The target was a STAS domain-containing protein from Nocardia.

Target sequence: MAPQSEFETTPSPRRELSSLCGHPDPKDRLVCCRRSRGRSVVLSVRGEADAFTLAVWRQEIAEAAEDARAKGGGLIVDTTRLNFLSWRTLAALAEDAARFGRDGVPVCLVSTSSTVFRLAAVDPRVARLPIHSTVVSALTRLELGRRGAPPQRGTGHQQTRTVVADPATNGHEDGYSSANGRGPG

Starting binder sequence: MKKTRYLYYEGFRISSGEVIWSPYKLPASKKYIRKQERYSREAAKENPNIEFKIEKIEVDEDEEDE

Predicted starting complex, target first:
């Protein structure tokens, strides 16, 4: 089949189209709000994260990461309100997050976009960025990771102590085949 | 009065050959979309799995060419 119809063509002119008429400067197309949650910083972004807003994106994230570093916590980048997130913008976050992590600031992304999750499953640069579907989940993971989460000792409040067959690596050094074992976080 | 607008999508081809398309970017003028296209071509040179497509649509709009 030679399907030239792979693009989504549901072109109902929506209110979003009309609400953007006459929009000003591209820098107004990415709006960021930074908030503290405990020792962590949540940076919520809205609008479009693309090539034109990339400089604003990187700057806002770097400033939020420095704020988190000063508090001894992590950074959560909440993109659930974005209208568009380009691959290059996401890759820039993954690159910056790796650098911030080496400086002691863990970074998590919050997204409900199936596209973002699918990209992370296949792109090694993005796969290293922890992605959560809610801010609460990301906060919980940052708190546990900051404490240097000890090896699982099976505290009793796990409902399943199950067969402890193996929380410790089932002895596979080269079972690292593909992104399975997605522990939360 | 009808006006041409352009919807921009950015895609990433996964190993199965499927392309994961972003939601469309909100409609833009021809001048704006040409700049986006240039940046997207640069990104595709860095990563050959990146694709993009532009869909032209006609919309009714209030006078905003002023």
């Amino acid at each position: 089949m030679a399907p030239q119809s792979e693009f989504e063509t549901t072109p109902s002119p929506r209110r979003e189209l009309s609400s953007l008429c006459g929009h000003p400067d591209p820098k107004d197309r990415l709006v960021c709000c930074r908030r503290s949650r405990g020792r962590s910083v949540v940076l919520s972004v809205r609008g479009e994260a693309d090539a034109f807003t990339l400089a604003v994106w990187r700057q806002e994230i770097a400033e939020a990461a420095e704020d988190a570093r000063a508090k001894g916590g992590g950074l959560i980048v909440d993109t659930t309100r974005l209208n568009f997130l380009s691959w290059r913008t996401l890759a820039a976050l993954a690159e910056d997050a790796a650098r911030f992590g080496r400086d002691g600031v863990p970074v998590c992304l919050v997204s409900t976009s199936s596209t973002v999750f699918r990209l992370a499953a296949v792109d090694p640069r993005v796969a290293r960025l922890p992605i959560h579907s809610t801010v609460v989940s990301a906060l919980t993971r940052l708190e546990l990771g900051r404490r240097g989460a000890p090896p699982q000792r099976g505290t009793g409040h796990q409902q399943t102590r199950t067969v402890v067959a193996d929380p410790a690596t089932n002895g596979h050094e080269d079972g690292y085949s593909s992104a399975n074992g997605r522990g939360p976080g | 009065m009808k006006k041409t607008r352009y919807l921009y999508y950015e895609g990433f081809r996964i190993s199965s050959g499927e392309v994961i398309w972003s939601p469309y970017k909100l409609p833009a003028s021809k001048k704006y979309i040409r700049k986006q296209e240039r940046y997207s071509r640069e990104a595709a040179k860095e990563n050959p799995n990146i694709e993009f497509k532009i869909e032209k649509i006609e919309v009714d709009e209030d006078e905003e060419d002023e």

All structures and binding outcomes described here were computed, not measured experimentally.

## Variant 1: positions 12, 25 and 39

Tyrosine in place of the binder's Phe12, arginine in place of Lys25 and aspartate in place of Tyr39 left computed binding about level. The starting design had no reliable placement on the target, so contacts could not be compared. In the variant, Tyr12 on the first strand lay against target Trp87, Leu119, Val122 and Asp123. Helix residue Asp39 touched target Ala51 and paired with Arg88, while loop residue Arg25 found no lasting partner. The starting design remained the parent.

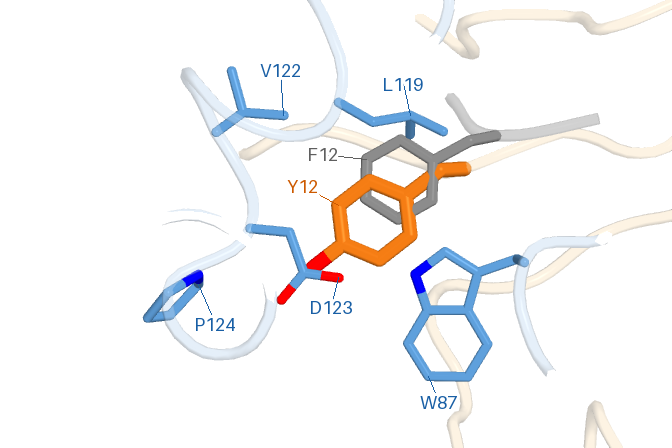
Tyrosine (orange) in place of Phe12 (gray), with target Trp87, Leu119, Val122 and Asp123 in blue. Throughout, dashed lines are the polar contacts of just the one model drawn; a bond that most other predictions lack is treated as absent in the text.

## Variant 2: position 27

With leucine in place of Pro27, the binder ranked about the same. Leucine allows a loop more backbone freedom than proline, but here it made no consistent target contact and was not kept.

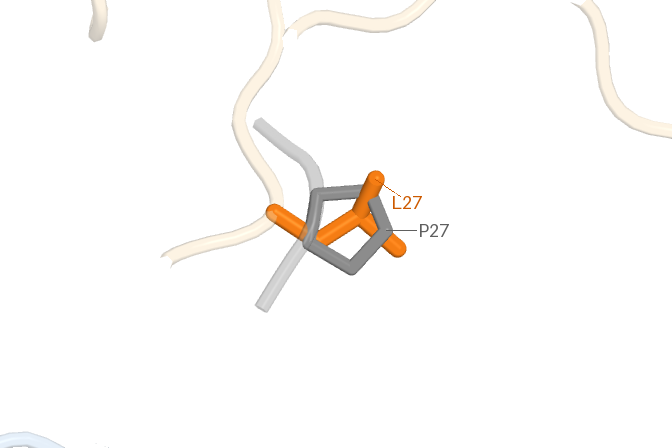
Leucine in place of Pro27, with the old binder overlaid on the new pose.

## Variant 3: positions 12, 27 and 40

Tyrosine in place of Phe12, leucine in place of Pro27 and alanine in place of Ser40 were together predicted to strengthen binding. Unlike its parent, this variant had a defined interface: Tyr12 met target Trp87, Val122 and Asp123, and Leu27 made a hydrophobic contact with target Leu20. Ala40, in the binder's helix, had no persistent contact, though alanine generally favors helices. No single substitution could be credited from this comparison, and all three entered the new parent.

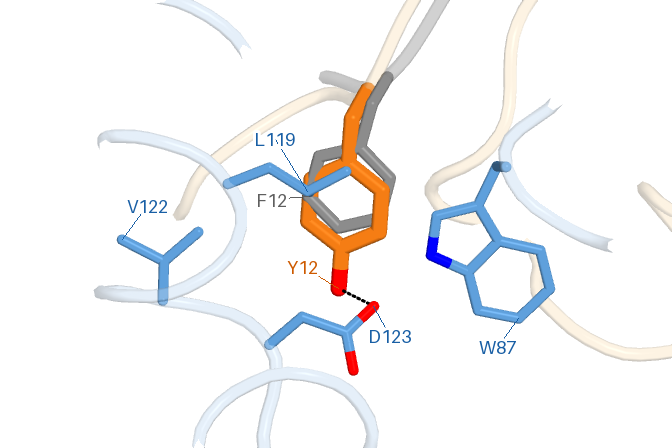
Tyrosine in place of Phe12, beside target Trp87, Leu119, Val122 and Asp123.

## Variant 4: position 55

Asparagine in place of Glu55, on the binder's third strand, ranked lower and was dropped. Neither residue consistently touched the target. The binder shifted, but direct contacts did not explain the loss.

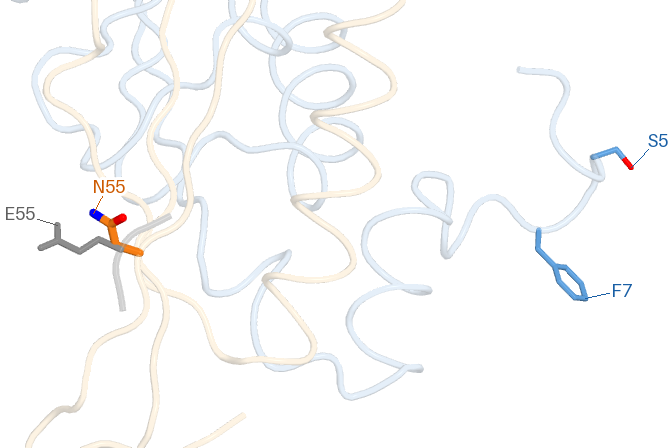
Asparagine in place of Glu55, with target Ser5 and Phe7.

## Variant 5: position 12

With phenylalanine back in place of Tyr12, computed binding went down. The ring kept target Trp87 and Asp123 but exchanged Val122 for Leu119. As the binder moved, its Gln36 and Tyr39 reached target Phe52, and Tyr39 gained a backbone hydrogen bond with target Arg88. However, Tyr32 lost a hydrogen bond to target Arg29, and Glu46 a salt bridge to target Arg88. The tyrosine hydroxyl therefore mattered in this parent, perhaps because it suited a hydrophobic patch bordered by an aspartate. Tyr12 stayed.

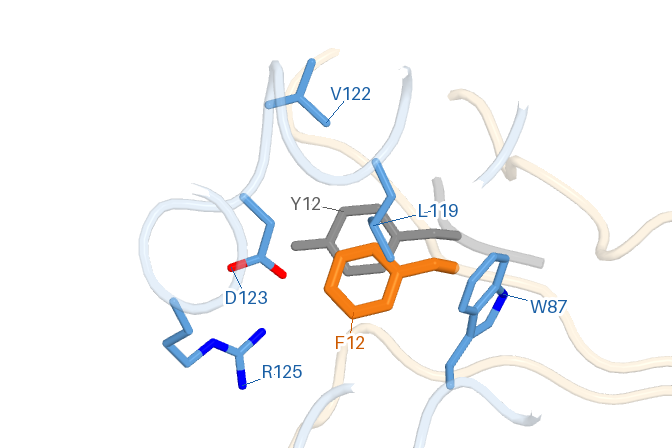
Phenylalanine in place of Tyr12, among target Trp87, Leu119, Val122 and Asp123.

## Variant 6: position 35

Arginine in place of Lys35 made little difference to computed binding. Both long, basic side chains reached from the helix to target Phe52, suggesting that either could serve. A change of pose brought binder Tyr39 onto that same ring and parted binder Tyr32 from target Arg29. Lysine was retained.

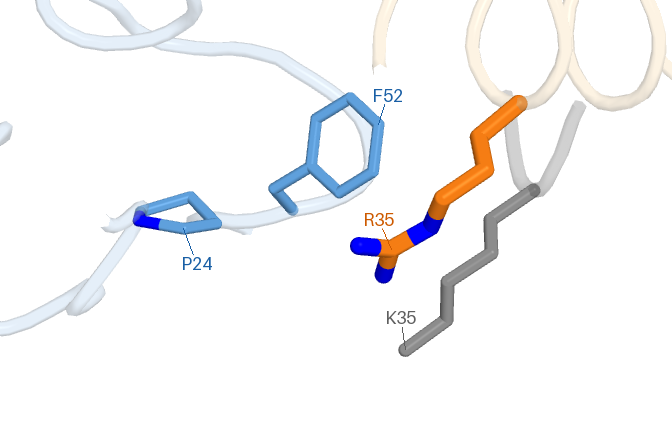
Arginine in place of Lys35, near target Pro24 and Phe52.

## Variant 7: positions 20, 24 and 46

Valine in place of Ile20, tryptophan in place of Tyr24 and phenylalanine in place of Glu46 sent computed binding sharply down. In the parent, Ile20 on the second strand rested against target Arg118, loop residue Tyr24 covered target Asn83, Phe84 and Leu85, and helix residue Glu46 paired with target Arg88. The variant could not be placed reliably and was discarded. Loss of the charge pair or crowding by tryptophan may have contributed, but the three effects were not separated.

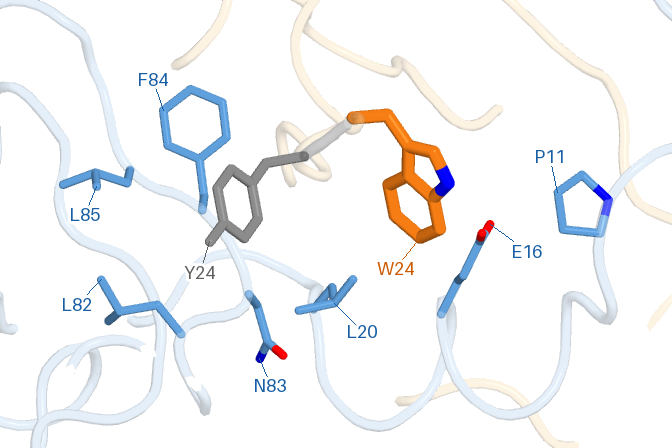
Tryptophan in place of Tyr24, overlaid on the parent's pose near target Asn83, Phe84 and Leu85.

## Variant 8: position 23

Asparagine in place of Pro23 was predicted to strengthen binding greatly. The loop proline had sat against target Thr115, whereas asparagine only grazed target Asn83 and Phe84. In the altered pose, binder Lys25 lay along target Glu48 and Phe84 and formed a salt bridge with Asp50. Binder Tyr24 left target Asn83 and Phe84, and binder Leu26 left target Glu48. The gain plausibly came from freeing the loop to present its lysine to acidic partners, more than from asparagine's own contacts. This variant became the parent.

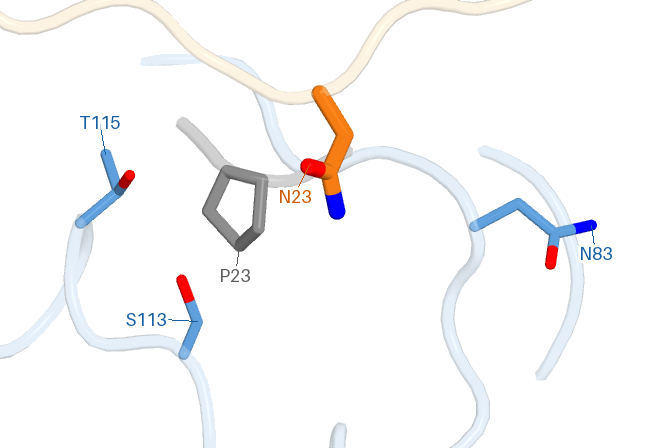
Asparagine in place of Pro23, with target Asn83, Ser113 and Thr115.

## Variant 9: position 30

With glutamate in place of Lys30, computed binding went up, and the substitution was carried forward. Neither side chain at this helix position engaged the target steadily, so contacts offered no explanation. The charge reversal may have acted through helix stability or longer-range electrostatics.

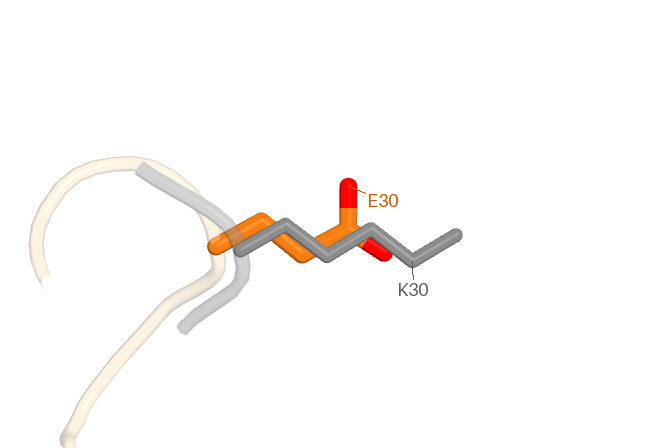
Glutamate in place of the binder's Lys30.

## Variant 10: position 14

Leucine in place of Ile14 ranked alongside the parent and was not adopted. Both isomers extended from the first strand to target Val122, a hydrophobic contact that appeared indifferent to their branching.

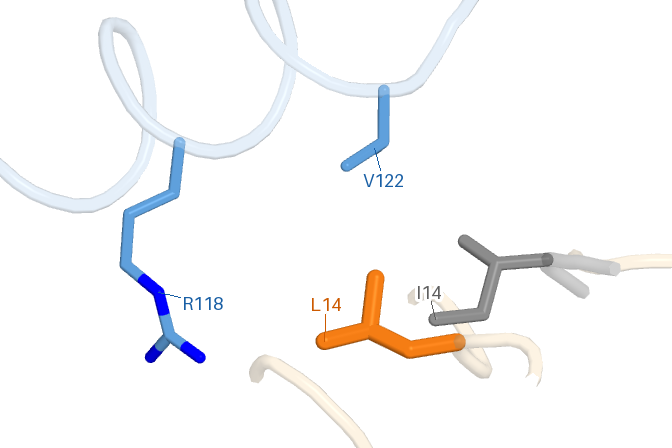
Leucine in place of Ile14, beside target Arg118 and Val122.

## Variant 11: positions 10, 26 and 35

A variant with asparagine in place of Glu10, phenylalanine in place of Leu26 and tyrosine in place of Lys35 ranked far lower. It had no dependable binding mode and was set aside. In the parent, strand residue Glu10 touched target Ser86 and hydrogen-bonded to the backbone of Trp87. Loop residue Leu26 met target Leu17 and made a backbone hydrogen bond with Arg29, while binder Lys35 lay on target Phe52. Asparagine may have been too short, or the rings too bulky, but no cause was isolated.

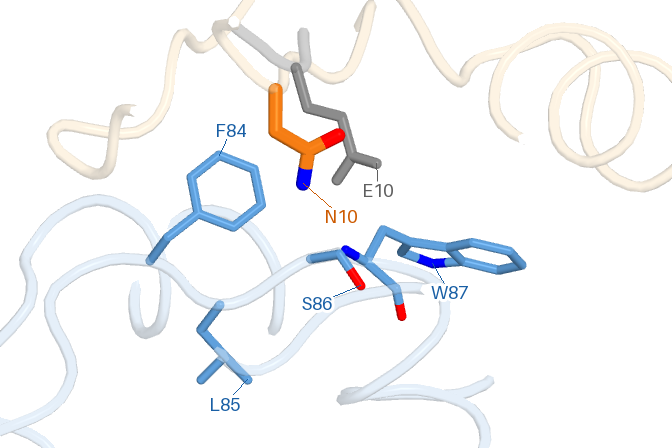
Asparagine in place of Glu10, overlaid on the parent's pose by target Phe84, Leu85, Ser86 and Trp87.

## Variant 12: positions 14, 32 and 59

Aspartate in place of Ile14, phenylalanine in place of Tyr32 and aspartate in place of Val59 were predicted to weaken binding. Asp14 still met target Val122, setting a charge against a nonpolar side chain. Helix residue Phe32 kept target Phe52 but lost Pro26, and third-strand position 59 lost its faint contact with target Pro13. The binder also moved, breaking salt bridges from its Glu18 and Glu46 to target Arg118 and Arg125, respectively. Any of the substitutions could have contributed, and none was kept.

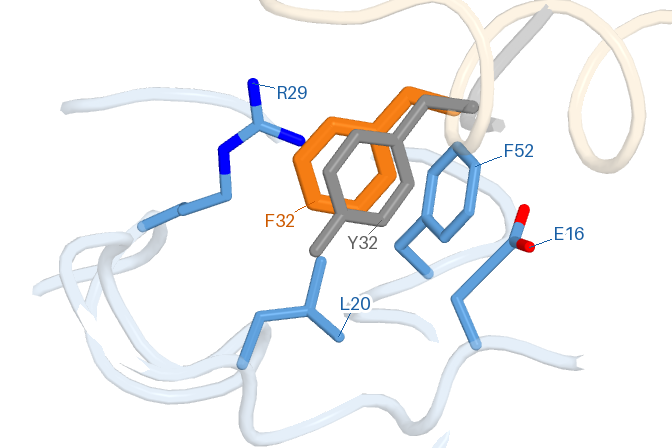
Phenylalanine in place of Tyr32, with the old binder overlaid on the new pose near target Arg29 and Phe52.

## Variant 13: position 39

Aspartate in place of Tyr39, now tested alone, lowered computed binding. Tyrosine had covered target Ala51 and Phe52; aspartate kept Phe52 and paired with Arg88. In the shifted pose, binder Ala43 also touched target Arg88, but binder Glu42 lost its salt bridge to it, and binder Glu46 lost target Trp87 and Arg125. The new charge pair apparently displaced an existing one while sacrificing aromatic packing. Tyr39 was retained.

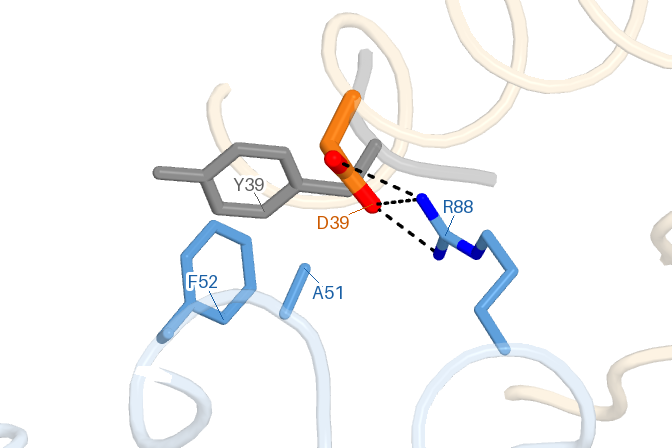
Aspartate in place of Tyr39, with target Ala51, Phe52 and Arg88.

## Variant 14: position 32

With leucine in place of Tyr32, computed binding held steady. Leucine preserved the contact with target Pro26 but not Phe52, suggesting that an aromatic ring was dispensable here. The parent was unchanged.

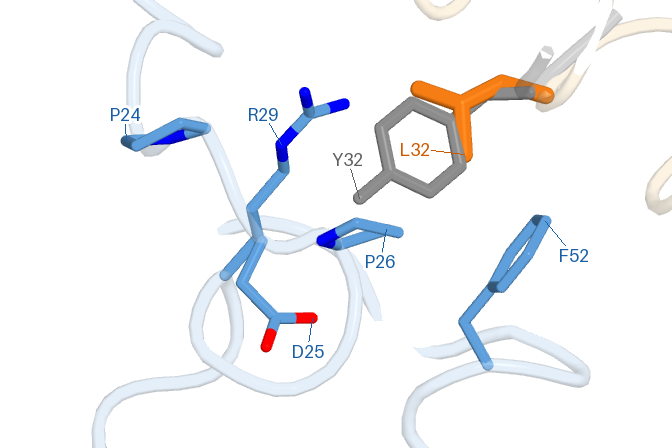
Leucine in place of Tyr32, near target Pro26, Arg29 and Phe52.

## Variant 15: positions 8, 25 and 42

Leucine in place of Tyr8, tyrosine in place of Lys25 and glutamine in place of Glu42 were predicted to weaken binding severely. The parent's Tyr8, on the first strand, and Lys25 had both contacted target Phe84, with the lysine also touching target Glu48. Neutral replacements could not reproduce the salt bridges from Lys25 to target Asp50 and from Glu42 to target Arg88. These combined changes may explain why no credible pose emerged, and the variant was dropped.

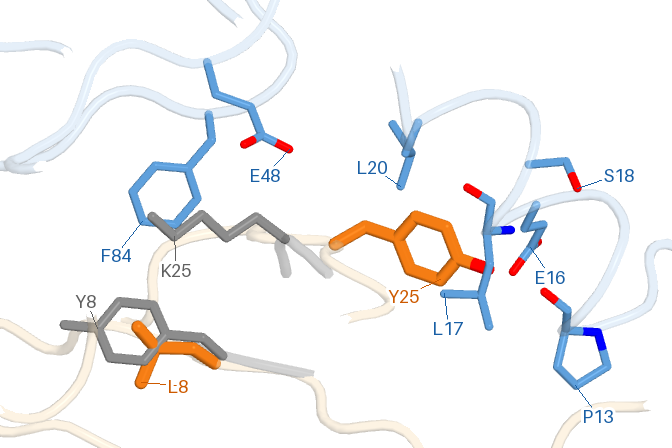
Tyrosine in place of Lys25 and leucine in place of Tyr8, overlaid on the parent's pose near target Glu48 and Phe84.

## Variant 16: position 5

Leucine in place of Arg5 left the ranking essentially unchanged. The first-strand arginine had no regular partner, whereas leucine reached target Pro13 and Leu17, and binder Tyr24 gained target Glu16. The extra packing brought no clear predicted benefit and was not carried forward.

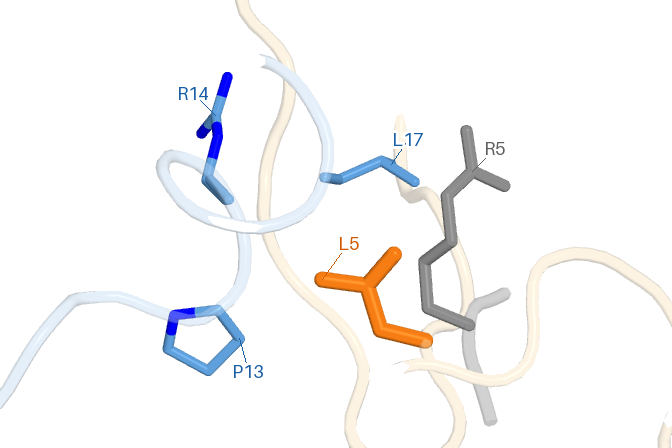
Leucine in place of Arg5, beside target Pro13, Arg14 and Leu17.

## Variant 17: position 26

Isoleucine in place of Leu26 had no appreciable effect on computed binding. It preserved the contact with target Leu17 and the backbone hydrogen bond with Arg29, and added Leu20, while binder Ser22 reached target Phe84. Either aliphatic residue seemed to suit this nonpolar surface, and leucine stayed.

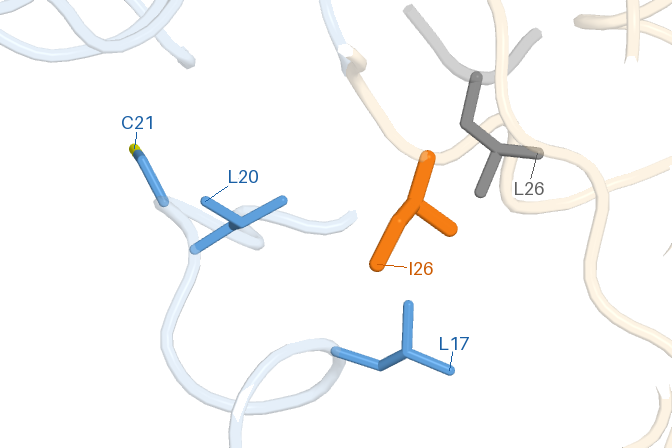
Isoleucine in place of Leu26, with target Leu17, Leu20 and Cys21.

## Variant 18: position 18

Threonine in place of Glu18 ranked about level with the parent and was not kept. The second-strand glutamate had formed a salt bridge with target Arg118, which threonine merely brushed. That pair probably contributed little, as is common for charges exposed to water.

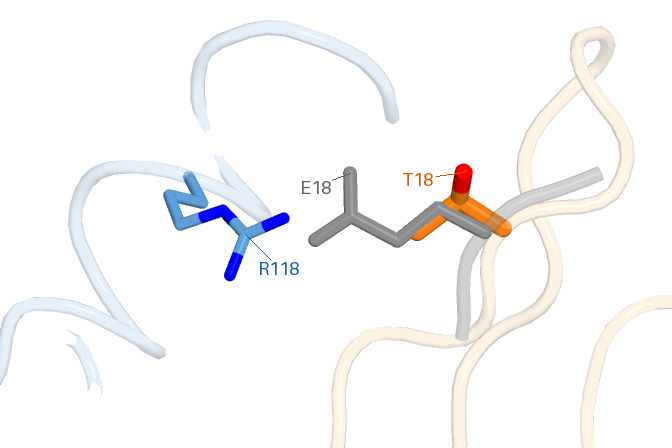
Threonine in place of Glu18, next to target Arg118.

## Overall best design

Variant 9 was the best design and ranked far higher than the start, with a confidently predicted interface. It carried tyrosine in place of Phe12, asparagine in place of Pro23, leucine in place of Pro27, glutamate in place of Lys30 and alanine in place of Ser40.

Final binder sequence: MKKTRYLYYEGYRISSGEVIWSNYKLLASEKYIRKQERYAREAAKENPNIEFKIEKIEVDEDEEDE

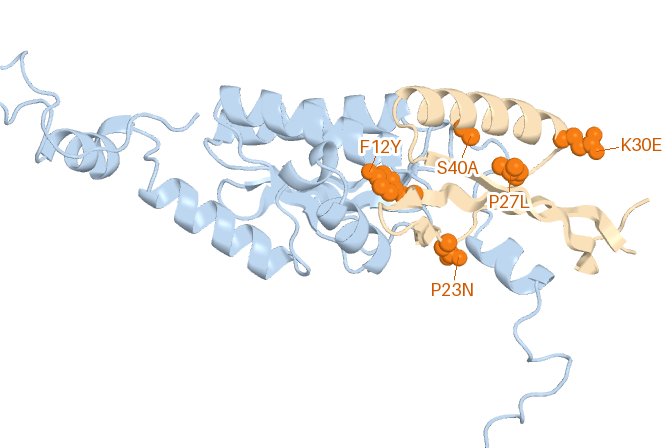
The final complex, with the target pale blue, the binder pale orange and side chains that differ from the start as orange spheres.

## What the predictions favored

On the binder's strands, the predictions favored tyrosine at position 12, whose ring met target Trp87, Leu119 and Val122 and which hydrogen-bonded to Asp123 in the final model. Around it were an aromatic residue at 8 for target Phe84, glutamate at 10 for the target's Trp87 backbone, isoleucine or leucine at 14 for target Val122, and isoleucine at 20 for target Thr115 and Arg118.

In the loop, they favored asparagine over proline at 23, lysine at 25 facing target Asp50, and an aliphatic residue at 26 against target Leu17. On the helix, they favored tyrosine at 39 over target Ala51 and Phe52, and glutamates at 42 and 46 toward target Arg88, with the latter also reaching Arg125. Positions 8, 10, 20, 25, 42 and 46 were changed only in combinations, so their individual requirements remained uncertain.

Binder positions 5, 18, 32 and 35 tolerated the single substitutions tried, while glutamates at 30 and 55 were preferred despite lacking stable contacts. The predictions argued against removing the hydroxyl at 12, trading the ring at 39 for aspartate, and combining substitutions that disturbed polar contacts and packing at once.